User: The target is ribosomal subunit interface protein: MVFMNIEIRTDKNIHNSERLITYVRAELTQEFQRHSERITHFSVHFSDENGDKGGDKDIHCMIEARPSGLKPVAVHHKAGNIDASIHGAIEKLKRSLEHTFEKKEHPRGGQPEFIDDEV

The starting nanobody, numbered sequentially like the target, is: QVQLQESGGGLVQAGGSLRLSCAASERTYIFNAMGWYRQAPGKEREFVATIISIGLTDYADSVKGRFTISRDNAKNTVYLQMNSLKPEDTAVYYCAARLRTRSGSTYYWGQGTQVTVSS

Modelled complex:
């Protein structure tokens, strides 16, 4: 069984409960389980950009993933509630990671040993 | 085909109460999240409340303490108890649900139910 380390932080305007932490860990584990051999660390941060009076709730979720041997990938998503903010961020992260992994597996051109991996 | 049907809207005096219900046509799935959004004339649709399958709830600041969301997972039904209603709560209320599939999340919306709060 591969262990994923998931750190979760909130700013002062968001109630940080054991249930929220458990939920976020479960969602990330479920969504990224197939990548667990390549990604062992996630950092999640929630903030309420409109924590002051006068505005609608605007929850900002940032997720940073640290794939083994690759640069970290970070995404951001804003939504009116926590569930929507993390799931929007998860979808962005999935697309970004798929692009990163596909680029690694499918180098450009017909000169494979000559081709720069950073094209 | 999943369809969401809201009921319980209507006309009520300020300070009064209404209870909205939203039932899914399909009962073979437990939605990962269900919730309510609202849209007043000339305004953008805004988040009201959400509840995820493990019971975690989230509310817009404008309705905290007045509205209570609950759900019956066996029926895929979500409820919104609205107390101490104000004229600014006047809007079309939309039910929303999120279902996680193997390829990601799918979102469903109801057609809406009108809530009108008179002074």
């Amino acid at each position: 069984m591969v262990f994923m380390n998931i750190e979760i932080r909130t700013d002062k305007n968001i109630h940080n409960s054991e249930r929220l932490i458990t939920y976020v860990r479960a969602e990330l584990t479920q969504e990224f389980q197939r990548h667990s051999e390549r990604i062992t660390h996630f950092s999640v941060h929630f903030s309420d950009e409109n924590g002051d009076k006068g505005g609608d709730k605007d929850i900002h979720c940032m997720i940073e993933a640290r794939p083994s041997g690759l640069k970290p990938v970070a995404v951001h998503h804003k939504a009116g509630n926590i569930d929507a903010s993390i799931h929007g961020a998860i979808e962005k992260l999935k697309r970004s990671l798929e692009h990163t992994f596909e680029k690694k597996e499918h180098p450009r051109g017909g000169q494979p040993e000559f081709i720069d991996d950073e094209v | 085909q999943v369809q969401l049907q809201e009921s319980g809207g209507g006309l009520v005096q300020a300070g009064g109460s209404l209870r909205l219900s939203c039932a899914a046509s399909e009962r073979t799935y437990i939605f990962n999240a269900m919730g309510w959004y609202r849209q007043a004339p000339g305004k953008e649709r805004e988040f009201v409340a959400t509840i995820i399958s493990i019971g975690l709830t989230d509310y817009a600041d404008s309705v905290k303490g007045r509205f209570t969301i609950s759900r019956d997972n066996a029926k895929n039904t979500v409820y919104l108890q609205m107390n101490s209603l104000k004229p600014e709560d006047t809007a079309v209320y939309y039910c929303a649900a999120r279902l996680r599939t193997r390829s990601g999340s799918t979102y469903y919306w109801g057609q809406g139910t009108q809530v009108t709060v008179s002074s």

Model: Every structure, gain, loss and tie described here is a computational estimate, not a measurement.

User: If the A33S mutant were built, would it be expected to outbind the starting design?

Model: Probably not; it would fall short. Ala33 in the binder's CDR1 only grazes target Asp83. With serine, the nanobody has no reliable placement, so the contacts leave the loss unexplained.

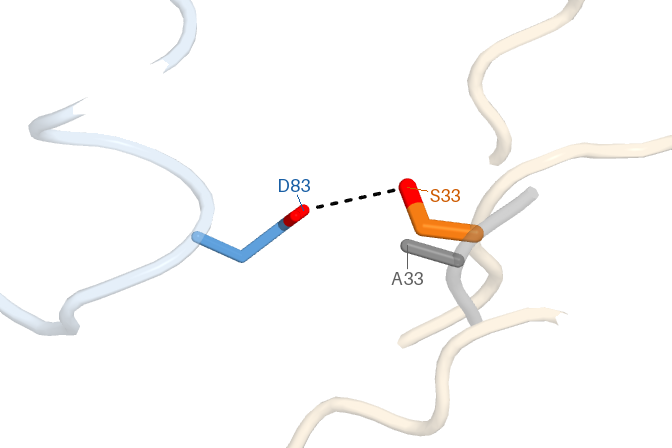
A33S beside target Asp83, with the old side chain gray, the new one orange and the target blue. Only one of the repeated predictions is pictured each time, with dashes for its possible hydrogen bonds; the description keeps to bonds found in a majority of the models.

User: Which direction does binding move with S105T?

Model: Downward, by prediction. Ser105 in CDR3 brushes target His87 and Glu91. Threonine adds just a methyl group, but the binding arrangement becomes uncertain, for no evident reason.

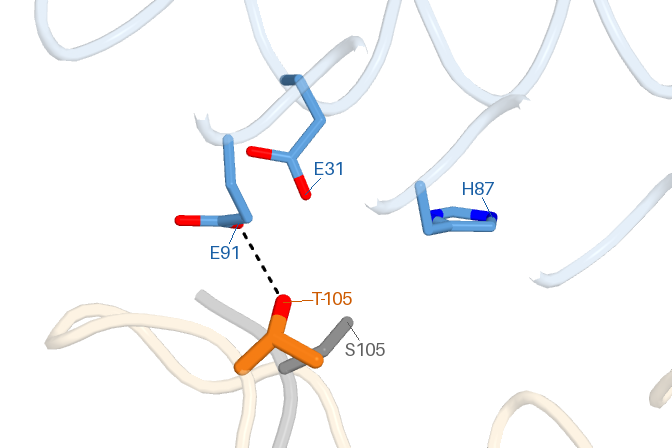
S105T near target Glu31, His87 and Glu91.

User: Would you expect I52L/I54V/Y59D to loosen the hold?

Model: No, the predicted hold tightens, and this becomes the working design. In CDR2, Leu52 keeps the packing against target Tyr23 and Asp83. Val54 still meets Tyr23 and trades a backbone hydrogen bond to target Arg19 for packing, while Asp59 retains a backbone bond to target Lys57.

Elsewhere, binder Asn32 gains hydrogen bonds to target Tyr23 and Glu27, and binder Ala33 settles against Asp83. Binder Leu56 leaves Tyr23, however, and binder Arg98 loses its hydrogen bond to target His87. Better seating of CDR1 may explain the gain.

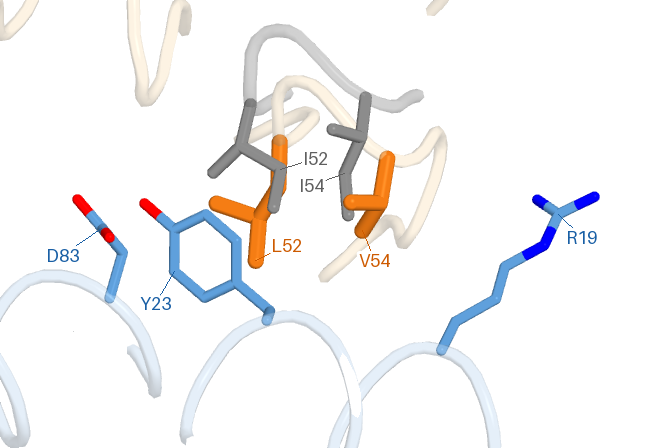
I52L/I54V with target Arg19, Tyr23 and Asp83.

User: Would N32F/D59K/R98S/S105D be a step backward?

Model: Yes, predicted binding worsens sharply, leaving no dependable complex. Arg98 in CDR3 forms salt bridges with target Glu27 and Asp83, which serine cannot replace. The side chains of binder Asn32 and Ser105, bonded to target Glu27 and His87 respectively, also go, and binder position 59 reverses charge, so the blame cannot be divided.

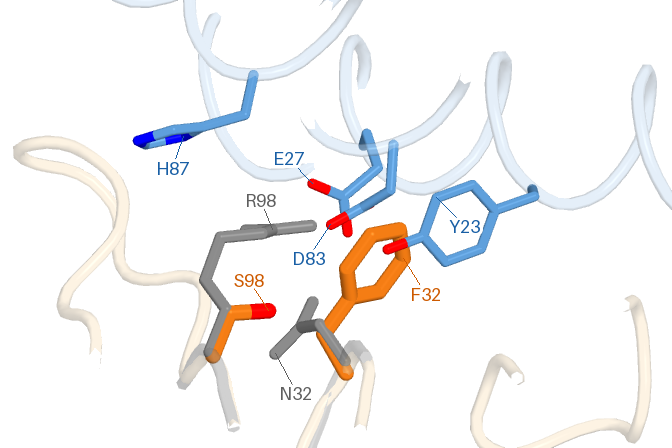
R98S/N32F overlaid on the earlier pose, with target Tyr23, Glu27, Asp83 and His87.

User: Would L52K/D58S/S105T, if built, beat the working design?

Model: Probably not; it is predicted to fall far short, with no trustworthy placement. Lysine puts a charge where binder Leu52 packs against target Tyr23. Replacing binder Asp58 removes the acid that pairs with target Lys57 and bonds to target Ile82's backbone. Either could hurt, as could S105T.

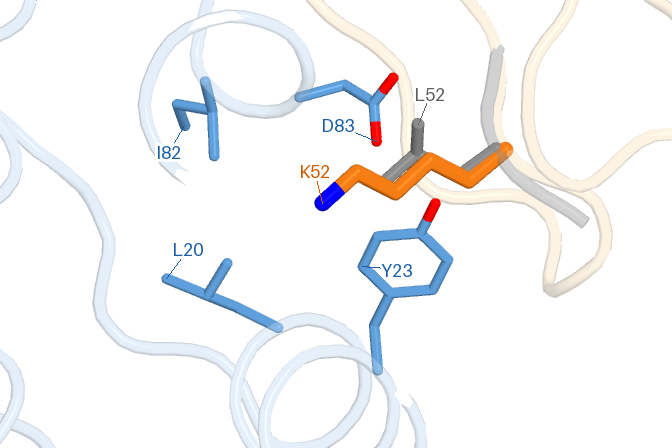
L52K overlaid on the earlier pose, with target Leu20, Tyr23, Ile82 and Asp83.

User: Which way does binding go with S105K?

Model: Down, in the predictions. Lysine keeps serine's hydrogen bond to target His87 and adds salt bridges to target Glu31 and Glu91. But binder Asn32 loses its backbone bond to target Tyr23, and binder Tyr107 comes off His87. Matching the charges may cost too much in fit elsewhere.

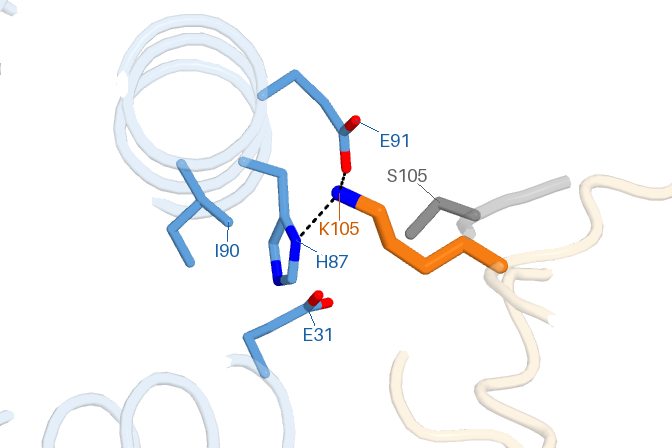
S105K among target Glu31, His87, Ile90 and Glu91.

User: Would you expect S53N to weaken the grip?

Model: No, the modelled grip strengthens, and the change is kept. Ser53 in CDR2 hardly reaches target Tyr23, whereas the longer asparagine rests against it, plausibly covering more of this aromatic residue.

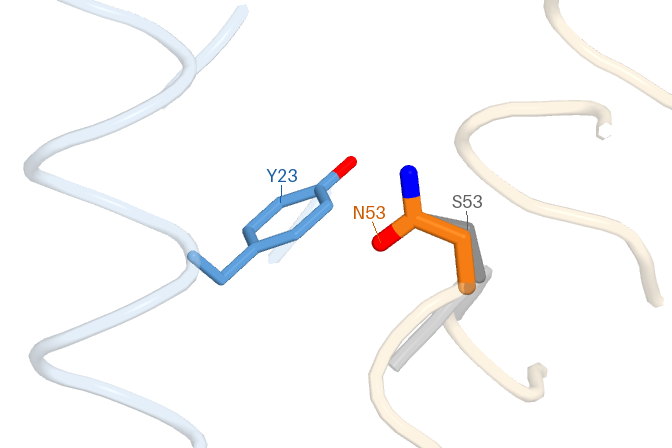
S53N beside target Tyr23.

User: Would L52V/R98S/S105Y set the binder back?

Model: Yes, predicted binding falls steeply, and no clear pose emerges. Binder position 52 shrinks beside target Tyr23, binder Arg98 gives up its bridges to target Glu27 and Asp83, and a bulky ring arrives near target His87. Their separate effects are unresolved.

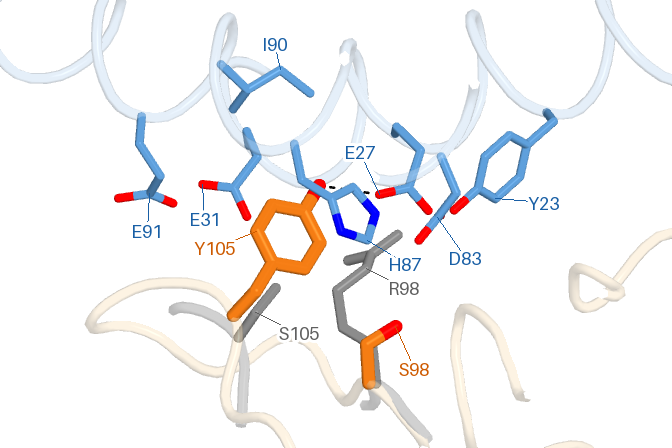
S105Y/R98S with target residues including Glu27, Asp83, His87 and Glu91.

User: Assuming G55Y were made, would it be predicted to surpass the working design?

Model: No; it is expected to trail. Gly55 in CDR2 makes a backbone hydrogen bond to target Arg19, which tyrosine only skims. Binder Val54 also loses Arg19, and binder Asn32 and Asn53 lose contacts with target Tyr23. Glycine may permit a loop shape that tyrosine disfavors.

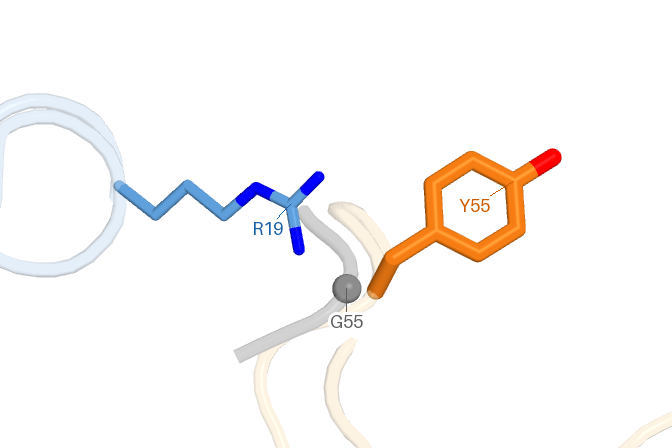
G55Y beside target Arg19.

User: Where does L52V alone take binding?

Model: Lower, as computed. Valine still lies against target Tyr23 and Asp83, but binder Asn32 and Asn53 lose contacts with Tyr23, and binder Val54 leaves target Arg19. The shorter side chain seems to unsettle its neighbors.

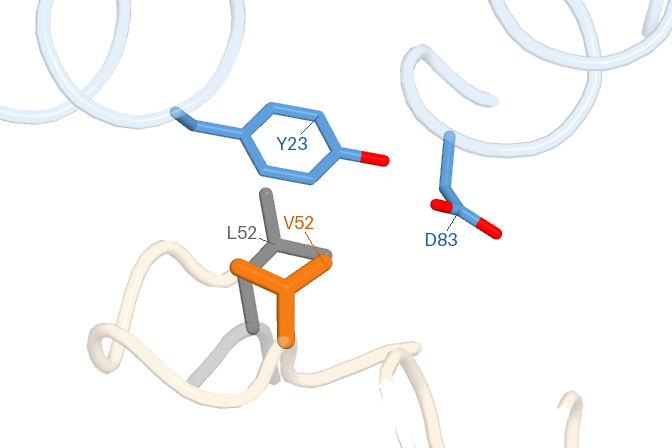
L52V with target Tyr23 and Asp83.

User: Would L52I loosen the hold?

Model: Yes, the predicted hold loosens greatly. Isoleucine also meets target Tyr23 and Asp83, yet binder Asn32, Asn53 and Val54 all lose contacts with Tyr23. Since isoleucine matches leucine in size, the likelier problem is branching next to the backbone, which valine shares.

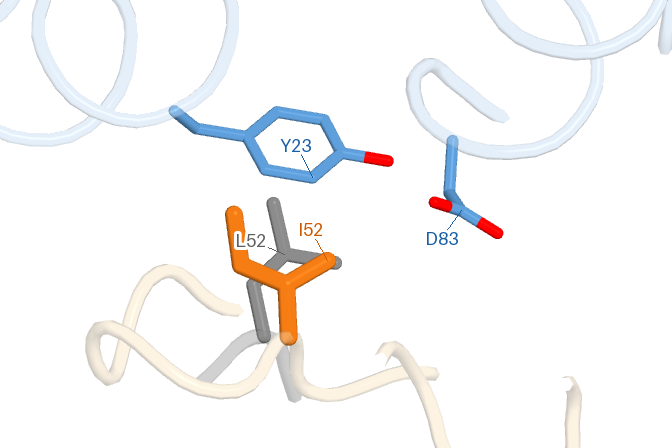
L52I with target Tyr23 and Asp83.

User: Would N32I be a step backward?

Model: No, a predicted step forward, and it joins the working design. Binder Asn32's hydrogen bonds to target Tyr23 and Glu27 give way to packing against both, suggesting that the ring and glutamate's carbon stem suit a nonpolar partner. Binder Asn53 slips off Tyr23, but binder Ser103 gains a backbone bond to target Lys94, and binder Tyr107 bonds to target Asp83.

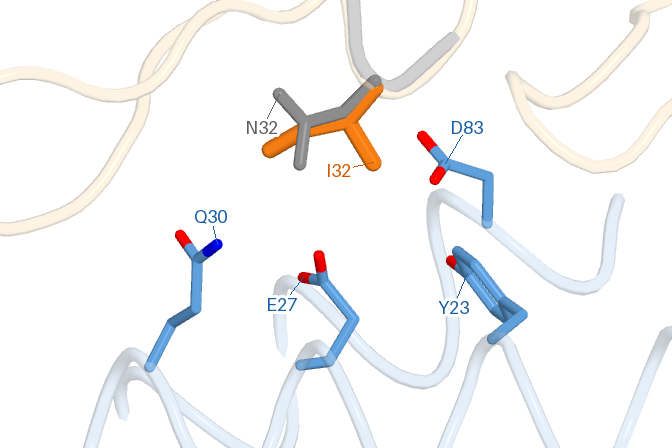
N32I among target Tyr23, Glu27, Gln30 and Asp83.

User: If built, would G55R/D58E/R100E outdo the working design?

Model: Probably not; as modelled, it lags far behind. Arg100 in CDR3 bridges to target Glu27 and Glu31, while glutamate there faces Glu31 with a like charge, probably repelling it. Binder Glu58 lacks aspartate's bridge to target Lys57, though binder Arg55 keeps the backbone bond to target Arg19. Binder Val54 and Ser103 also lose contacts, so the damage may have several sources.

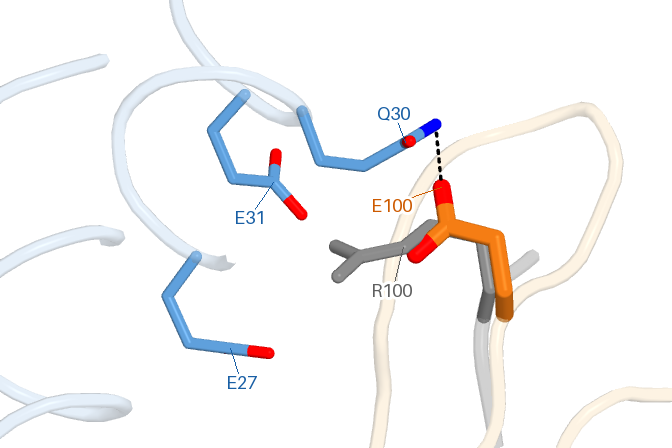
R100E near target Glu27, Gln30 and Glu31.

User: Which direction does binding move with S103G?

Model: Nowhere; the prediction stays about flat, so serine remains. This CDR3 position bonds to target Lys94 through its backbone, which glycine can also do.

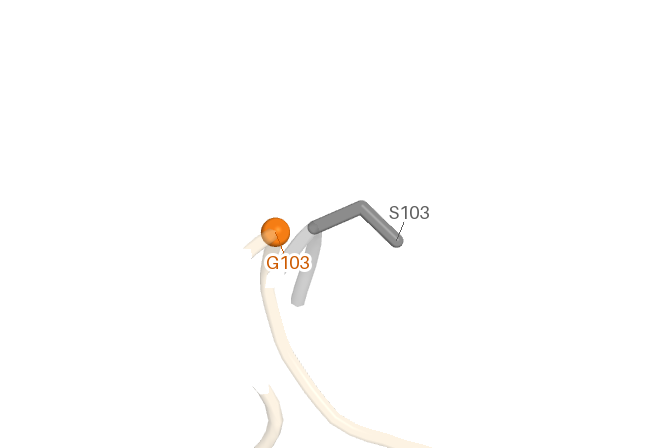
S103G, with no target residue close enough to draw.

User: Would you expect L52I/D59G/R98I to slacken the grip?

Model: Yes, the computed grip slackens badly, with no credible placement. Binder Ile98 cannot reproduce arginine's bridges to target Glu27 and Asp83, but L52I is already costly alone. Binder Asp59, only brushing target Lys57, has little direct contact to lose.

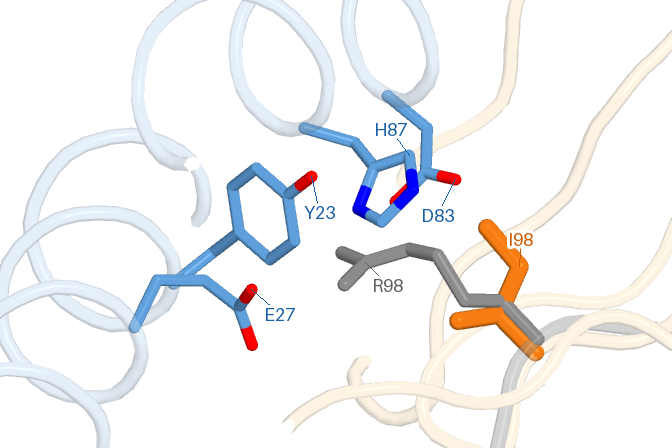
R98I overlaid on the earlier pose, with target Tyr23, Glu27, Asp83 and His87.

User: Would D59Y be a setback?

Model: No, by prediction it is more like standing still, and Asp59 stays. Either residue merely grazes target Lys57, and new packing of binder Leu56 against target Arg19 brings no clear benefit.

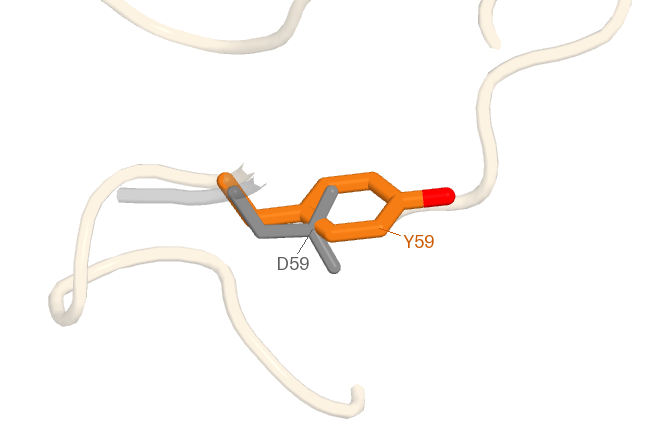
D59Y, with no target residue near enough to show.

User: Assuming A33S/S103G/S105T/Y107L were built, would it beat the working design?

Model: Most likely, yes, going by the predictions, and these changes are kept. Binder position 33 goes from packing against target Asp83 to hydrogen bonding with it, while binder Leu107 drops tyrosine's contacts with Asp83 and target His87. Binder Gly103 preserves the backbone bond to target Lys94, and binder Thr105 trades a hydrogen bond to His87 for glancing contacts. Binder Asn53 returns to target Tyr23, as binder Arg98 loses its links to Tyr23 and target Glu27.

A33S and S105T each hurt the starting design, so context evidently matters. Ser33 may take over Tyr107's role at Asp83, but no mutant isolates that.

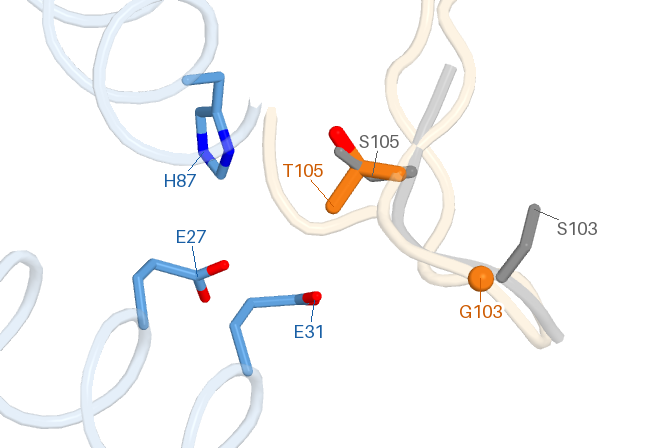
S105T/S103G with target Glu27, Glu31 and His87.

User: Which design is best overall, and what does this target want?

Model: This last mutant, predicted to bind far better than the starting design: QVQLQESGGGLVQAGGSLRLSCAASERTYIFISMGWYRQAPGKEREFVATILNVGLTDDADSVKGRFTISRDNAKNTVYLQMNSLKPEDTAVYYCAARLRTRGGTTLYWGQGTQVTVSS

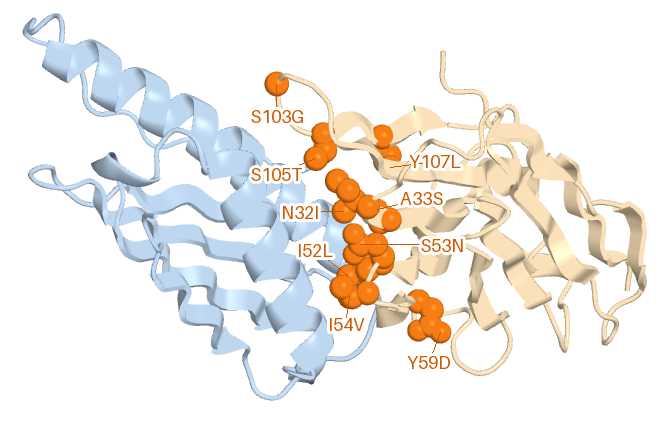
The final complex, with the target pale blue, the binder pale orange and side chains differing from the start as orange spheres.

The predictions favor snug packing around the target's helical Tyr23, supplied by binder Ile32, Leu52, Asn53 and Val54. Shape matters here, with leucine preferred at 52 and glycine over tyrosine at 55, beside target Arg19.

They also appear to favor complementary charges, although these are altered only alongside other changes: binder Asp58 pairs with target Lys57, binder Arg98 with target Asp83, and binder Arg100 with target Glu27 and Glu31. Binder Ser33 adds a hydrogen bond to Asp83, and framework Tyr37 and Phe47 meet target Asn81. Binder positions 59 and 103, which bond through their backbones, tolerate some variation.

On the binder, the predictions argue against valine or isoleucine at 52, a bulky ring at 55, removing or reversing those paired charges, and lysine at 105, whose added salt bridges come with lost contacts at target Tyr23 and His87.